# Reading a nanobody interface, change by change

The target is a putative pterin-4-alpha-carbinolamine dehydratase from an unclassified Elusimicrobiota bacterium, possibly one domain of it. The site is largely helical, mixing charged side chains with aromatic and aliphatic ones.

Target sequence: MEALKEEEIQEKLRYLPNWKVENNTLVRMQTFPNYLDALEFVYKVGHAAETADHHPDIFMNYKRVTVKYWTHRANGITELDFKMAGIVEKLVTENYHERDAKN

Starting nanobody: QVQLVESGGGSVQAGGSLRLSCAASGSIHKIFIMGWFRQAPGKEREGVAALRRMTGRTYYADSVKGRFTVSLDNAKNTVYLQMNSLKPEDTALYYCAARETLKGDFSDLERYKYWGQGTQVTVSA

The predicted pose of the binder on its target:
């Protein structure tokens, strides 16, 4: 498992428009309509991470959740980090959508 | 991976009460909505009530609002349906169901991945 080069990272990011790179780390932010929805999202992310045995940093600031992925032993972003970002993105789009929040 | 076991069905007179139980076991961390459906003879299976496990939010079909209450005992991973003021029209086979996804109406049958075997409720006039 090797760290991806910047060109590879930028190409893969084209398919993950809600993700960005900060300090050699994949980062995604999501704001939720209320605190318990945010906590429920953290729970779903945590279990997905446990299943994959590859864990993110998760920051919860009231209704805002930031998920960060990088691979410590590779000292950078790897294919596995992008796989996890895809899984997290599916969790958001399949369960938490800005337009569905008003229902 | 997830097993649902219903209990509490039976026969009552109109105006009576019953409480259904549904115990969940297995990979319960995958369950985010638990709900109740019913099917009367010759009719399509319809949503009755549901509960969003992590937030406590509840959903009810209009035909049962004010008469039925769905609740959850997290310690036992058991969802209940308290049915009061029962009518003959409530006669049906009642199913417990659970789903992993939150999007869509609580009554969308196709979104429920796990189903119990059903328990009969019969309400006589």
């Amino acid at each position: 498992m090797e760290a991806l080069k910047e060109e590879e990272i930028q190409e893969k990011l084209r398919y993950l428009p809600n993700w960005k790179v900060e300090n050699n780390t994949l980062v995604r932010m999501q704001t939720f309509p209320n605190y318990l929805d945010a906590l429920e999202f953290v729970y779903k992310v945590g279990h997905a991470a446990e299943t994959a045995d590859h864990h993110p940093d998760i920051f919860m600031n009231y209704k805002r959740v930031t998920v960060k992925y990088w691979t410590h032993r590779a000292n950078g972003i790897t294919e596995l980090d992008f796989k996890m970002a895809g899984i997290v993105e599916k969790l958001v789009t399949e369960n938490y959508h800005e337009r569905d929040a008003k229902n | 991976q997830v097993q649902l076991v219903e209990s509490g069905g039976g026969s009552v007179q109109a105006g009576g009460s019953l409480r259904l139980s549904c115990a969940a076991s297995g990979s319960i961390h995958k369950i985010f909505i638990m709900g109740w459906f019913r099917q009367a003879p010759g009719k399509e299976r319809e949503g009755v009530a549901a509960l969003r496990r992590m937030t406590g939010r509840t959903y009810y079909a209009d035909s049962v609002k004010g008469r039925f209450t769905v609740s959850l005992d997290n310690a036992k991973n058991t969802v209940y349906l308290q049915m009061n003021s029962l009518k003959p029209e409530d006669t049906a086979l009642y199913y417990c169901a659970a789903r992993e996804t939150l999007k869509g109406d609580f009554s969308d049958l196709e979104r429920y991945k796990y189903w119990g075997q059903g328990t009969q409720v019969t309400v006589s006039a």

Numbering runs sequentially along each chain, without an antibody scheme. All structures and effects here come from a predictive model, and no binding is measured.

At the outset, the binder's CDR1 lies against target Tyr43, Lys44 and His47, CDR2 faces Leu36, Asp37 and Glu40, and CDR3 reaches Glu94, Asn95 and Tyr96. Each round alters the parent sequence, the best design so far, and is compared with it.

## Round 1

Problem: What does Arg52Tyr + Met54Leu + Leu102Gln do to the starting nanobody?

Solution: It underperforms badly in silico, with no reliable placement on the target. In the parent, Arg52 forms salt bridges with target Asp37 and Glu40, which neutral tyrosine cannot do. Met54 and Leu102 also supply packing, so the cause is unresolved.

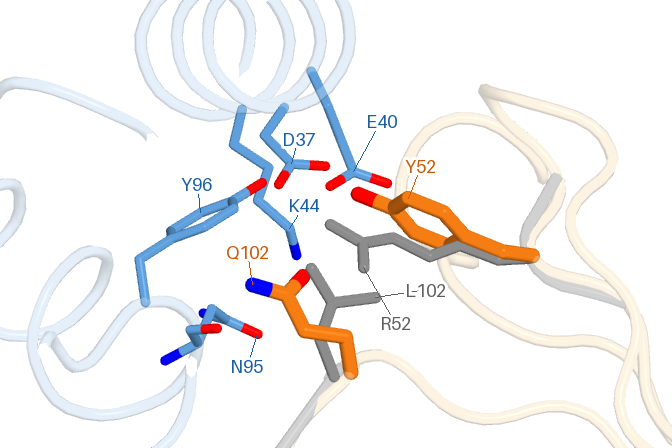
Leu102Gln and Arg52Tyr overlaid on the parent's pose near target Asp37, Glu40 and Asn95, with old side chains gray, new ones orange and target residues blue. In every panel, a dashed line is a polar contact in that particular model; the text counts only contacts that most of the models share.

## Round 2

Problem: How does Thr101Tyr fare in CDR3?

Solution: Predicted affinity is higher, and this becomes the parent sequence. Threonine only grazes target Glu94 and Asn95, whereas the larger tyrosine rests against Glu94. Binder Lys103 gains a hydrogen bond to the target's Thr93 backbone and contact with Asn95, suggesting a better-seated loop.

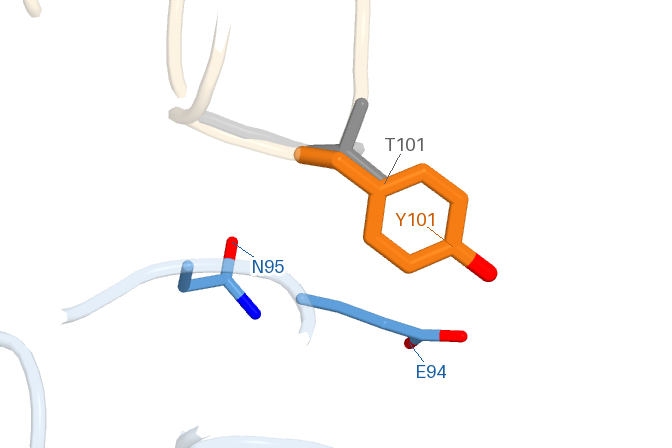
Thr101Tyr beside target Glu94 and Asn95.

## Round 3

Problem: What follows from Arg52Gly + Leu102Tyr?

Solution: The predicted effect is strongly negative, leaving the binding mode uncertain. Glycine removes the charge that pairs with target Asp37 and Glu40. Tyrosine may also fit poorly where leucine nestles against target Lys44, Asn95 and Tyr96.

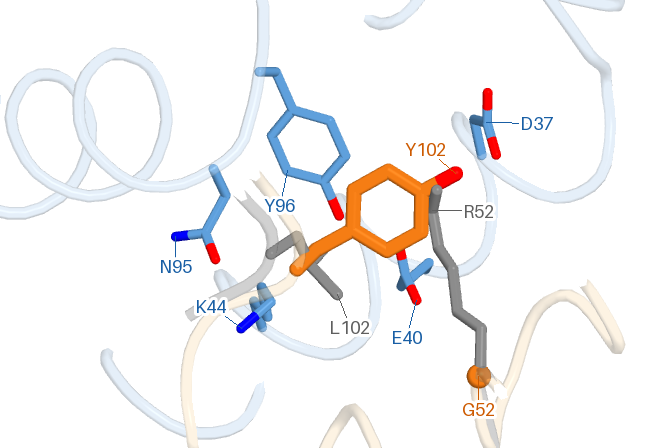
Leu102Tyr and Arg52Gly overlaid on the parent's pose near target Asp37, Glu40 and Tyr96.

## Round 4

Problem: How does Arg52His + Met54Leu + Glu100Gln + Lys103Leu compare?

Solution: Predicted affinity is far lower, and no dependable complex emerges. Histidine is shorter than arginine and mostly neutral, a poor partner for target Asp37 and Glu40. The binder also loses the Lys103 amine, hydrogen bonded to target Thr93 in the parent.

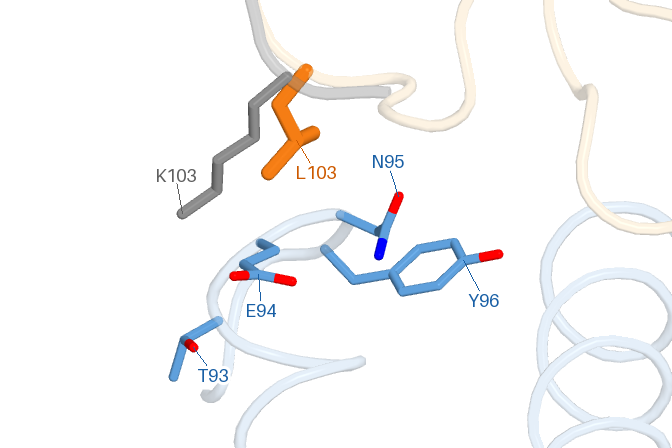
Lys103Leu overlaid on the parent's pose beside target Thr93, Glu94 and Asn95.

## Round 5

Problem: What about Arg52Trp + Arg53Val + Tyr101Arg + Leu102Ser?

Solution: This set is predicted to diminish binding sharply, with no trustworthy pose. Tryptophan cannot replace the Arg52 salt bridges, and serine offers little of Leu102's nonpolar surface. Either loss could mask what the other changes do.

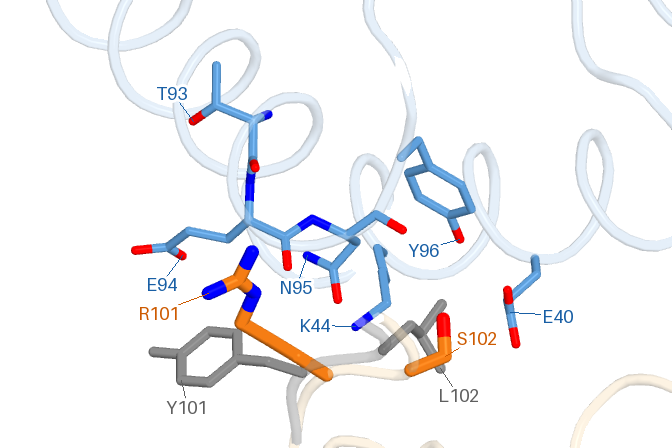
Tyr101Arg and Leu102Ser overlaid on the parent's pose near target Lys44, Glu94 and Asn95.

## Round 6

Problem: What does Arg53Asp + Thr55Asn do in CDR2?

Solution: Predicted affinity is about the same, so the parent stays. Position 53 gives up only a glancing contact with target Tyr43, and Asn55 meets target Leu36 as threonine does. Target Lys44 trades its contacts with binder Glu100 and Leu102 for hydrogen bonds to the CDR1 backbone, apparently an even exchange.

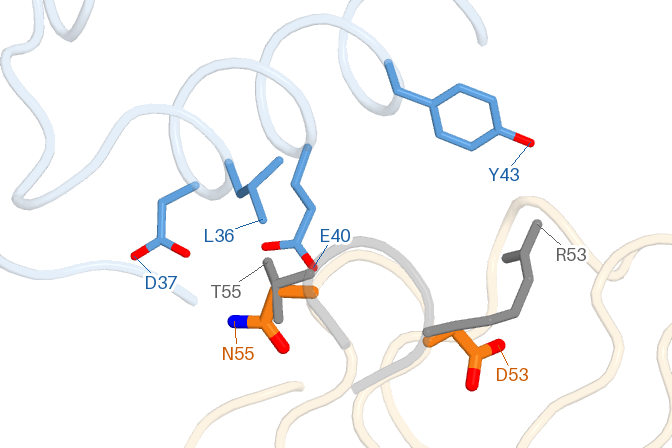
Thr55Asn and Arg53Asp near target Leu36 and Tyr43.

## Round 7

Problem: Where does Phe32Ile + Tyr101Arg + Leu102Gln lead?

Solution: The variant underperforms in silico. Ile32 lacks the ring's contacts with target Tyr43 and Lys44, while Gln102 keeps the backbone hydrogen bond to Asn95 but loses leucine's packing. Arg101 pairs with target Glu94, though close to positive Lys90. The binder shifts, breaking Arg52's bridge to target Asp37.

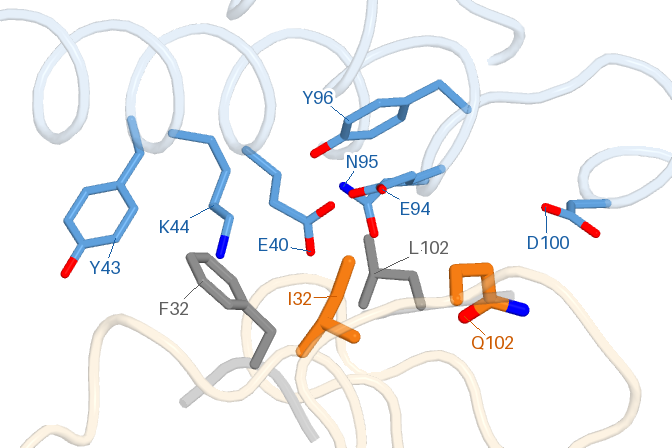
Leu102Gln and Phe32Ile near target Tyr43, Lys44 and Asn95.

## Round 8

Problem: What is the effect of Arg57Ala + Tyr101Arg + Leu102Phe?

Solution: The predicted effect is heavily negative, and the docking is unreliable. Alanine removes the parent's salt bridge from Arg57 to target Asp37. Phenylalanine keeps position 102 nonpolar, but its rigid ring may not suit leucine's space.

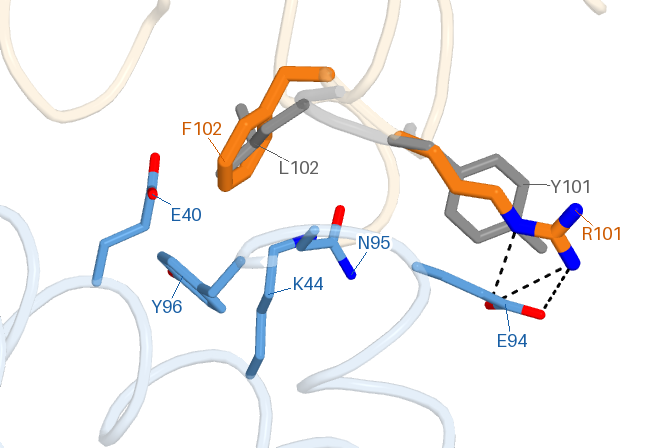
Leu102Phe and Tyr101Arg near target Lys44, Glu94 and Tyr96.

## Round 9

Problem: How does the nanobody respond to Phe32Trp + Tyr101Pro + Leu102Asp + Lys103Arg?

Solution: Predicted affinity falls steeply, with no credible placement. Proline constrains the backbone beside position 102's hydrogen bond to target Asn95, aspartate puts charge into a packing site, and tryptophan may crowd target Glu40 and Lys44. None is tested separately.

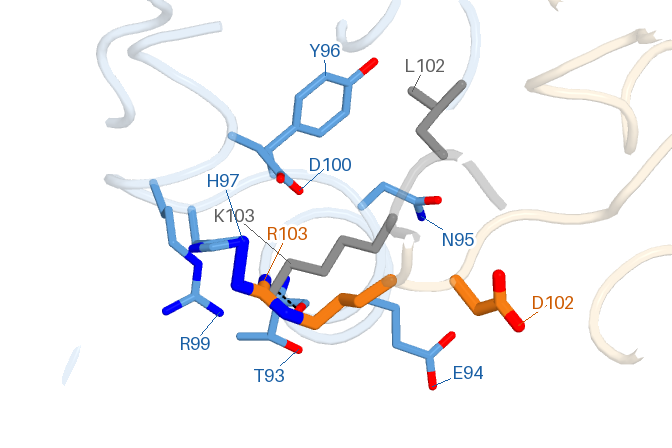
Lys103Arg and Leu102Asp near target Thr93, Asn95 and Asp100.

## Round 10

Problem: What comes of Phe32Ile + Arg57Tyr + Glu100Asp + Tyr101Val?

Solution: It underperforms by a wide margin in silico, without a settled binding mode. The binder gives up the rings lying against target Tyr43 and Glu94, along with a charged partner for Asp37. These losses plausibly add up.

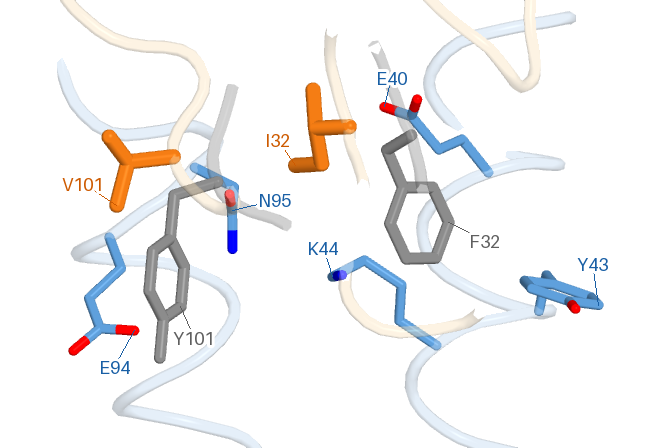
Phe32Ile and Tyr101Val near target Tyr43, Lys44 and Glu94.

## Round 11

Problem: What does Tyr101Arg + Asp108Ala do?

Solution: The pair is predicted to boost binding and is carried forward. Arg101 preserves tyrosine's packing against target Glu94 and adds a salt bridge. Position 108 has no lasting target contact either way, so the bridge is the likelier explanation, though unproven. Arginine's earlier setbacks all include a Leu102 replacement.

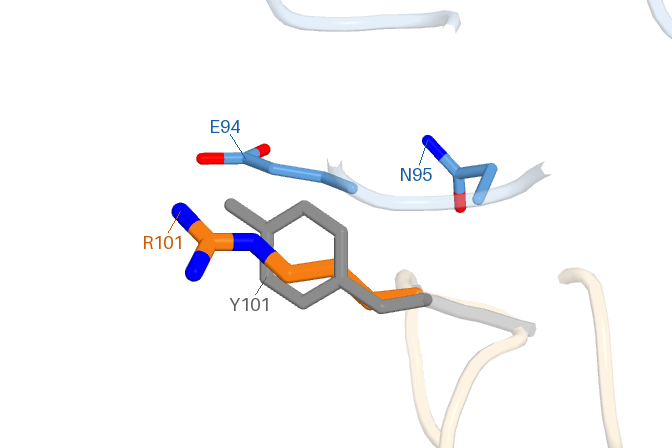
Tyr101Arg beside target Glu94 and Asn95.

## Round 12

Problem: How does Phe32Tyr + Leu102Tyr + Lys103Gln perform?

Solution: Predicted affinity is much lower, and the complex is poorly defined. Both tyrosines add bulk and a hydroxyl where nonpolar side chains meet target Lys44. Glutamine removes the charge of Lys103, which lies along target Glu94 to His97 in the parent.

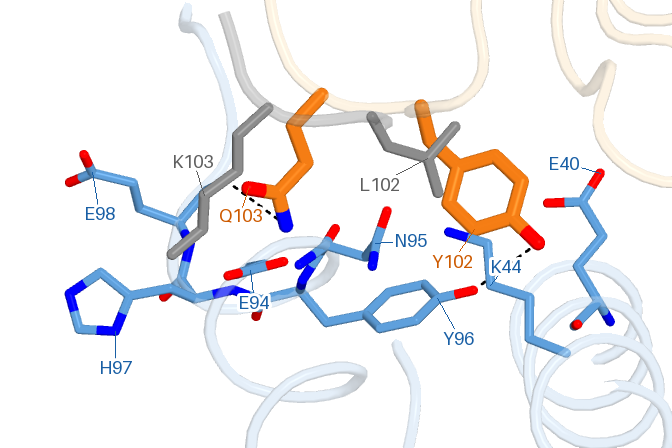
Lys103Gln and Leu102Tyr near target Lys44, Glu94 and His97.

## Round 13

Problem: What happens with Leu109Pro?

Solution: The predicted effect is essentially neutral, and the change is not kept. Neither side chain holds a contact with the target. Binder Leu102 newly touches target Glu40, without evident benefit.

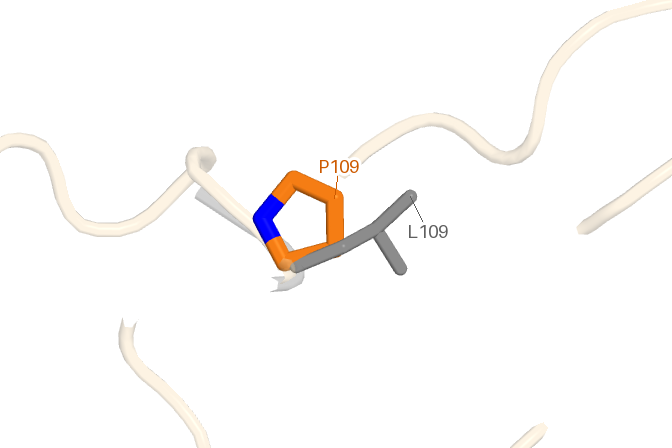
Leu109Pro, with no target residue near enough to draw.

## Round 14

Problem: What results from Met54Leu + Arg99Lys + Arg101Thr?

Solution: The variant outperforms its parent in silico and replaces it. Leu54 covers target Glu40 and Tyr43 as methionine does, and position 99 stays out of contact. Thr101 exchanges the Glu94 salt bridge for a hydrogen bond to target Asn95.

The pose shifts, and target Lys44 leaves binder Glu100 and Leu102 to hydrogen bond with the backbone of His29, Lys30 and Ile31. A similar switch brings no gain in round 6, so it may not be the whole explanation.

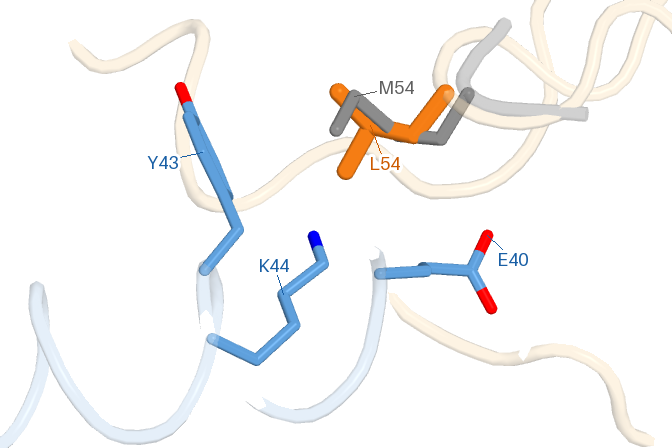
Met54Leu beside target Glu40, Tyr43 and Lys44.

## Round 15

Problem: What does Lys103Leu do alone?

Solution: It is predicted to diminish binding severely, leaving no convincing pose. Lysine's packing against target Glu94 seems too modest to explain this. Perhaps a long, positive side chain suits these acidic surroundings, although round 9 shows that arginine cannot rescue a heavily altered loop.

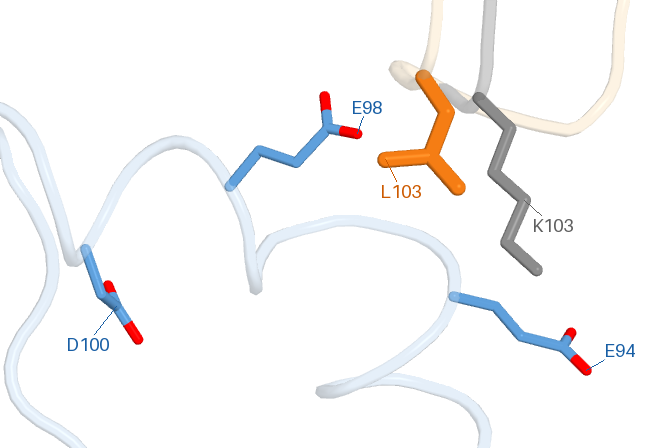
Lys103Leu near target Glu94, Glu98 and Asp100.

## Round 16

Problem: How does Arg53Ile + Asp105Gly + Phe106Trp + Leu109Pro fare?

Solution: The predicted effect is positive, and all these changes are kept. Ile53 forfeits arginine's hydrogen bond to target Tyr43 but may relieve repulsion from target Lys44. The other positions make no persistent target contact, so any contribution is probably indirect. Binder Arg57 regains its bridge to target Asp37, while Lys30 releases Lys44 and Lys103 leaves Glu94.

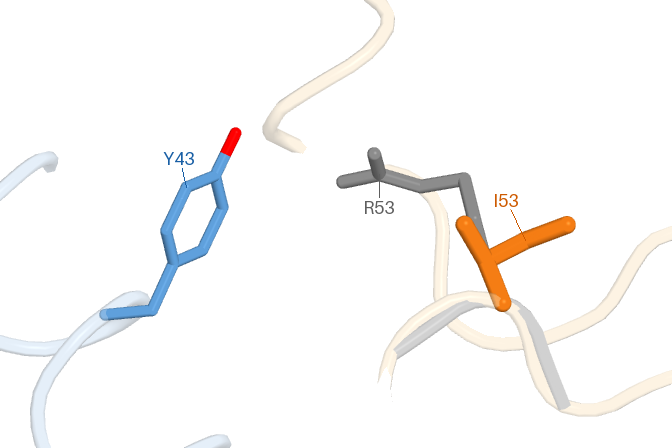
Arg53Ile beside target Tyr43.

## What the target wants

The best design comes from round 16 and far outperforms the start in silico, with a confidently modelled interface.

Final nanobody: QVQLVESGGGSVQAGGSLRLSCAASGSIHKIFIMGWFRQAPGKEREGVAALRILTGRTYYADSVKGRFTVSLDNAKNTVYLQMNSLKPEDTALYYCAAKETLKGGWSAPERYKYWGQGTQVTVSA

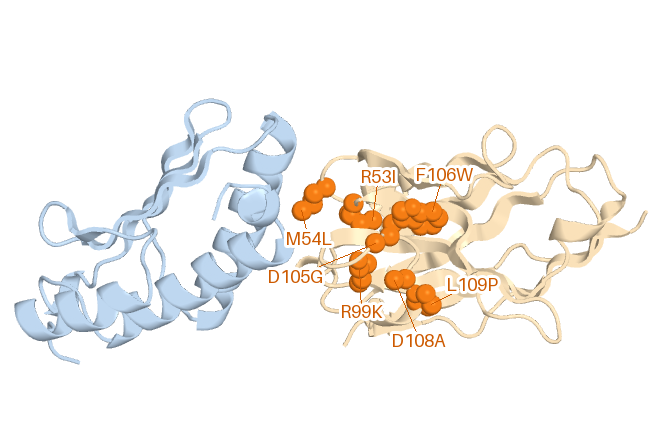
The final complex, with the target pale blue, the binder pale orange and side chains that differ from the start as orange spheres.

The predictions favor arginines at binder positions 52 and 57, with both facing target Asp37 and Arg52 also reaching Glu40. Beside them, Leu54 and Thr55 supply compact packing against target Leu36, Glu40 and Tyr43.

In CDR1, they favor His29 against target Tyr43 and His47, backbone hydrogen bonds to Lys44, and the Phe32 ring among Glu40, Lys44, Leu91, Asn95 and Tyr96. In CDR3, Thr101 and the Leu102 backbone hydrogen bond to target Asn95. Position 101 also accommodates tyrosine or arginine against Glu94.

The predictions argue against replacing binder Phe32, Arg52, Arg57 or Leu102, though each is only changed alongside other positions. The most direct warning is against leucine in place of Lys103, even though that lysine ends without a steady target contact.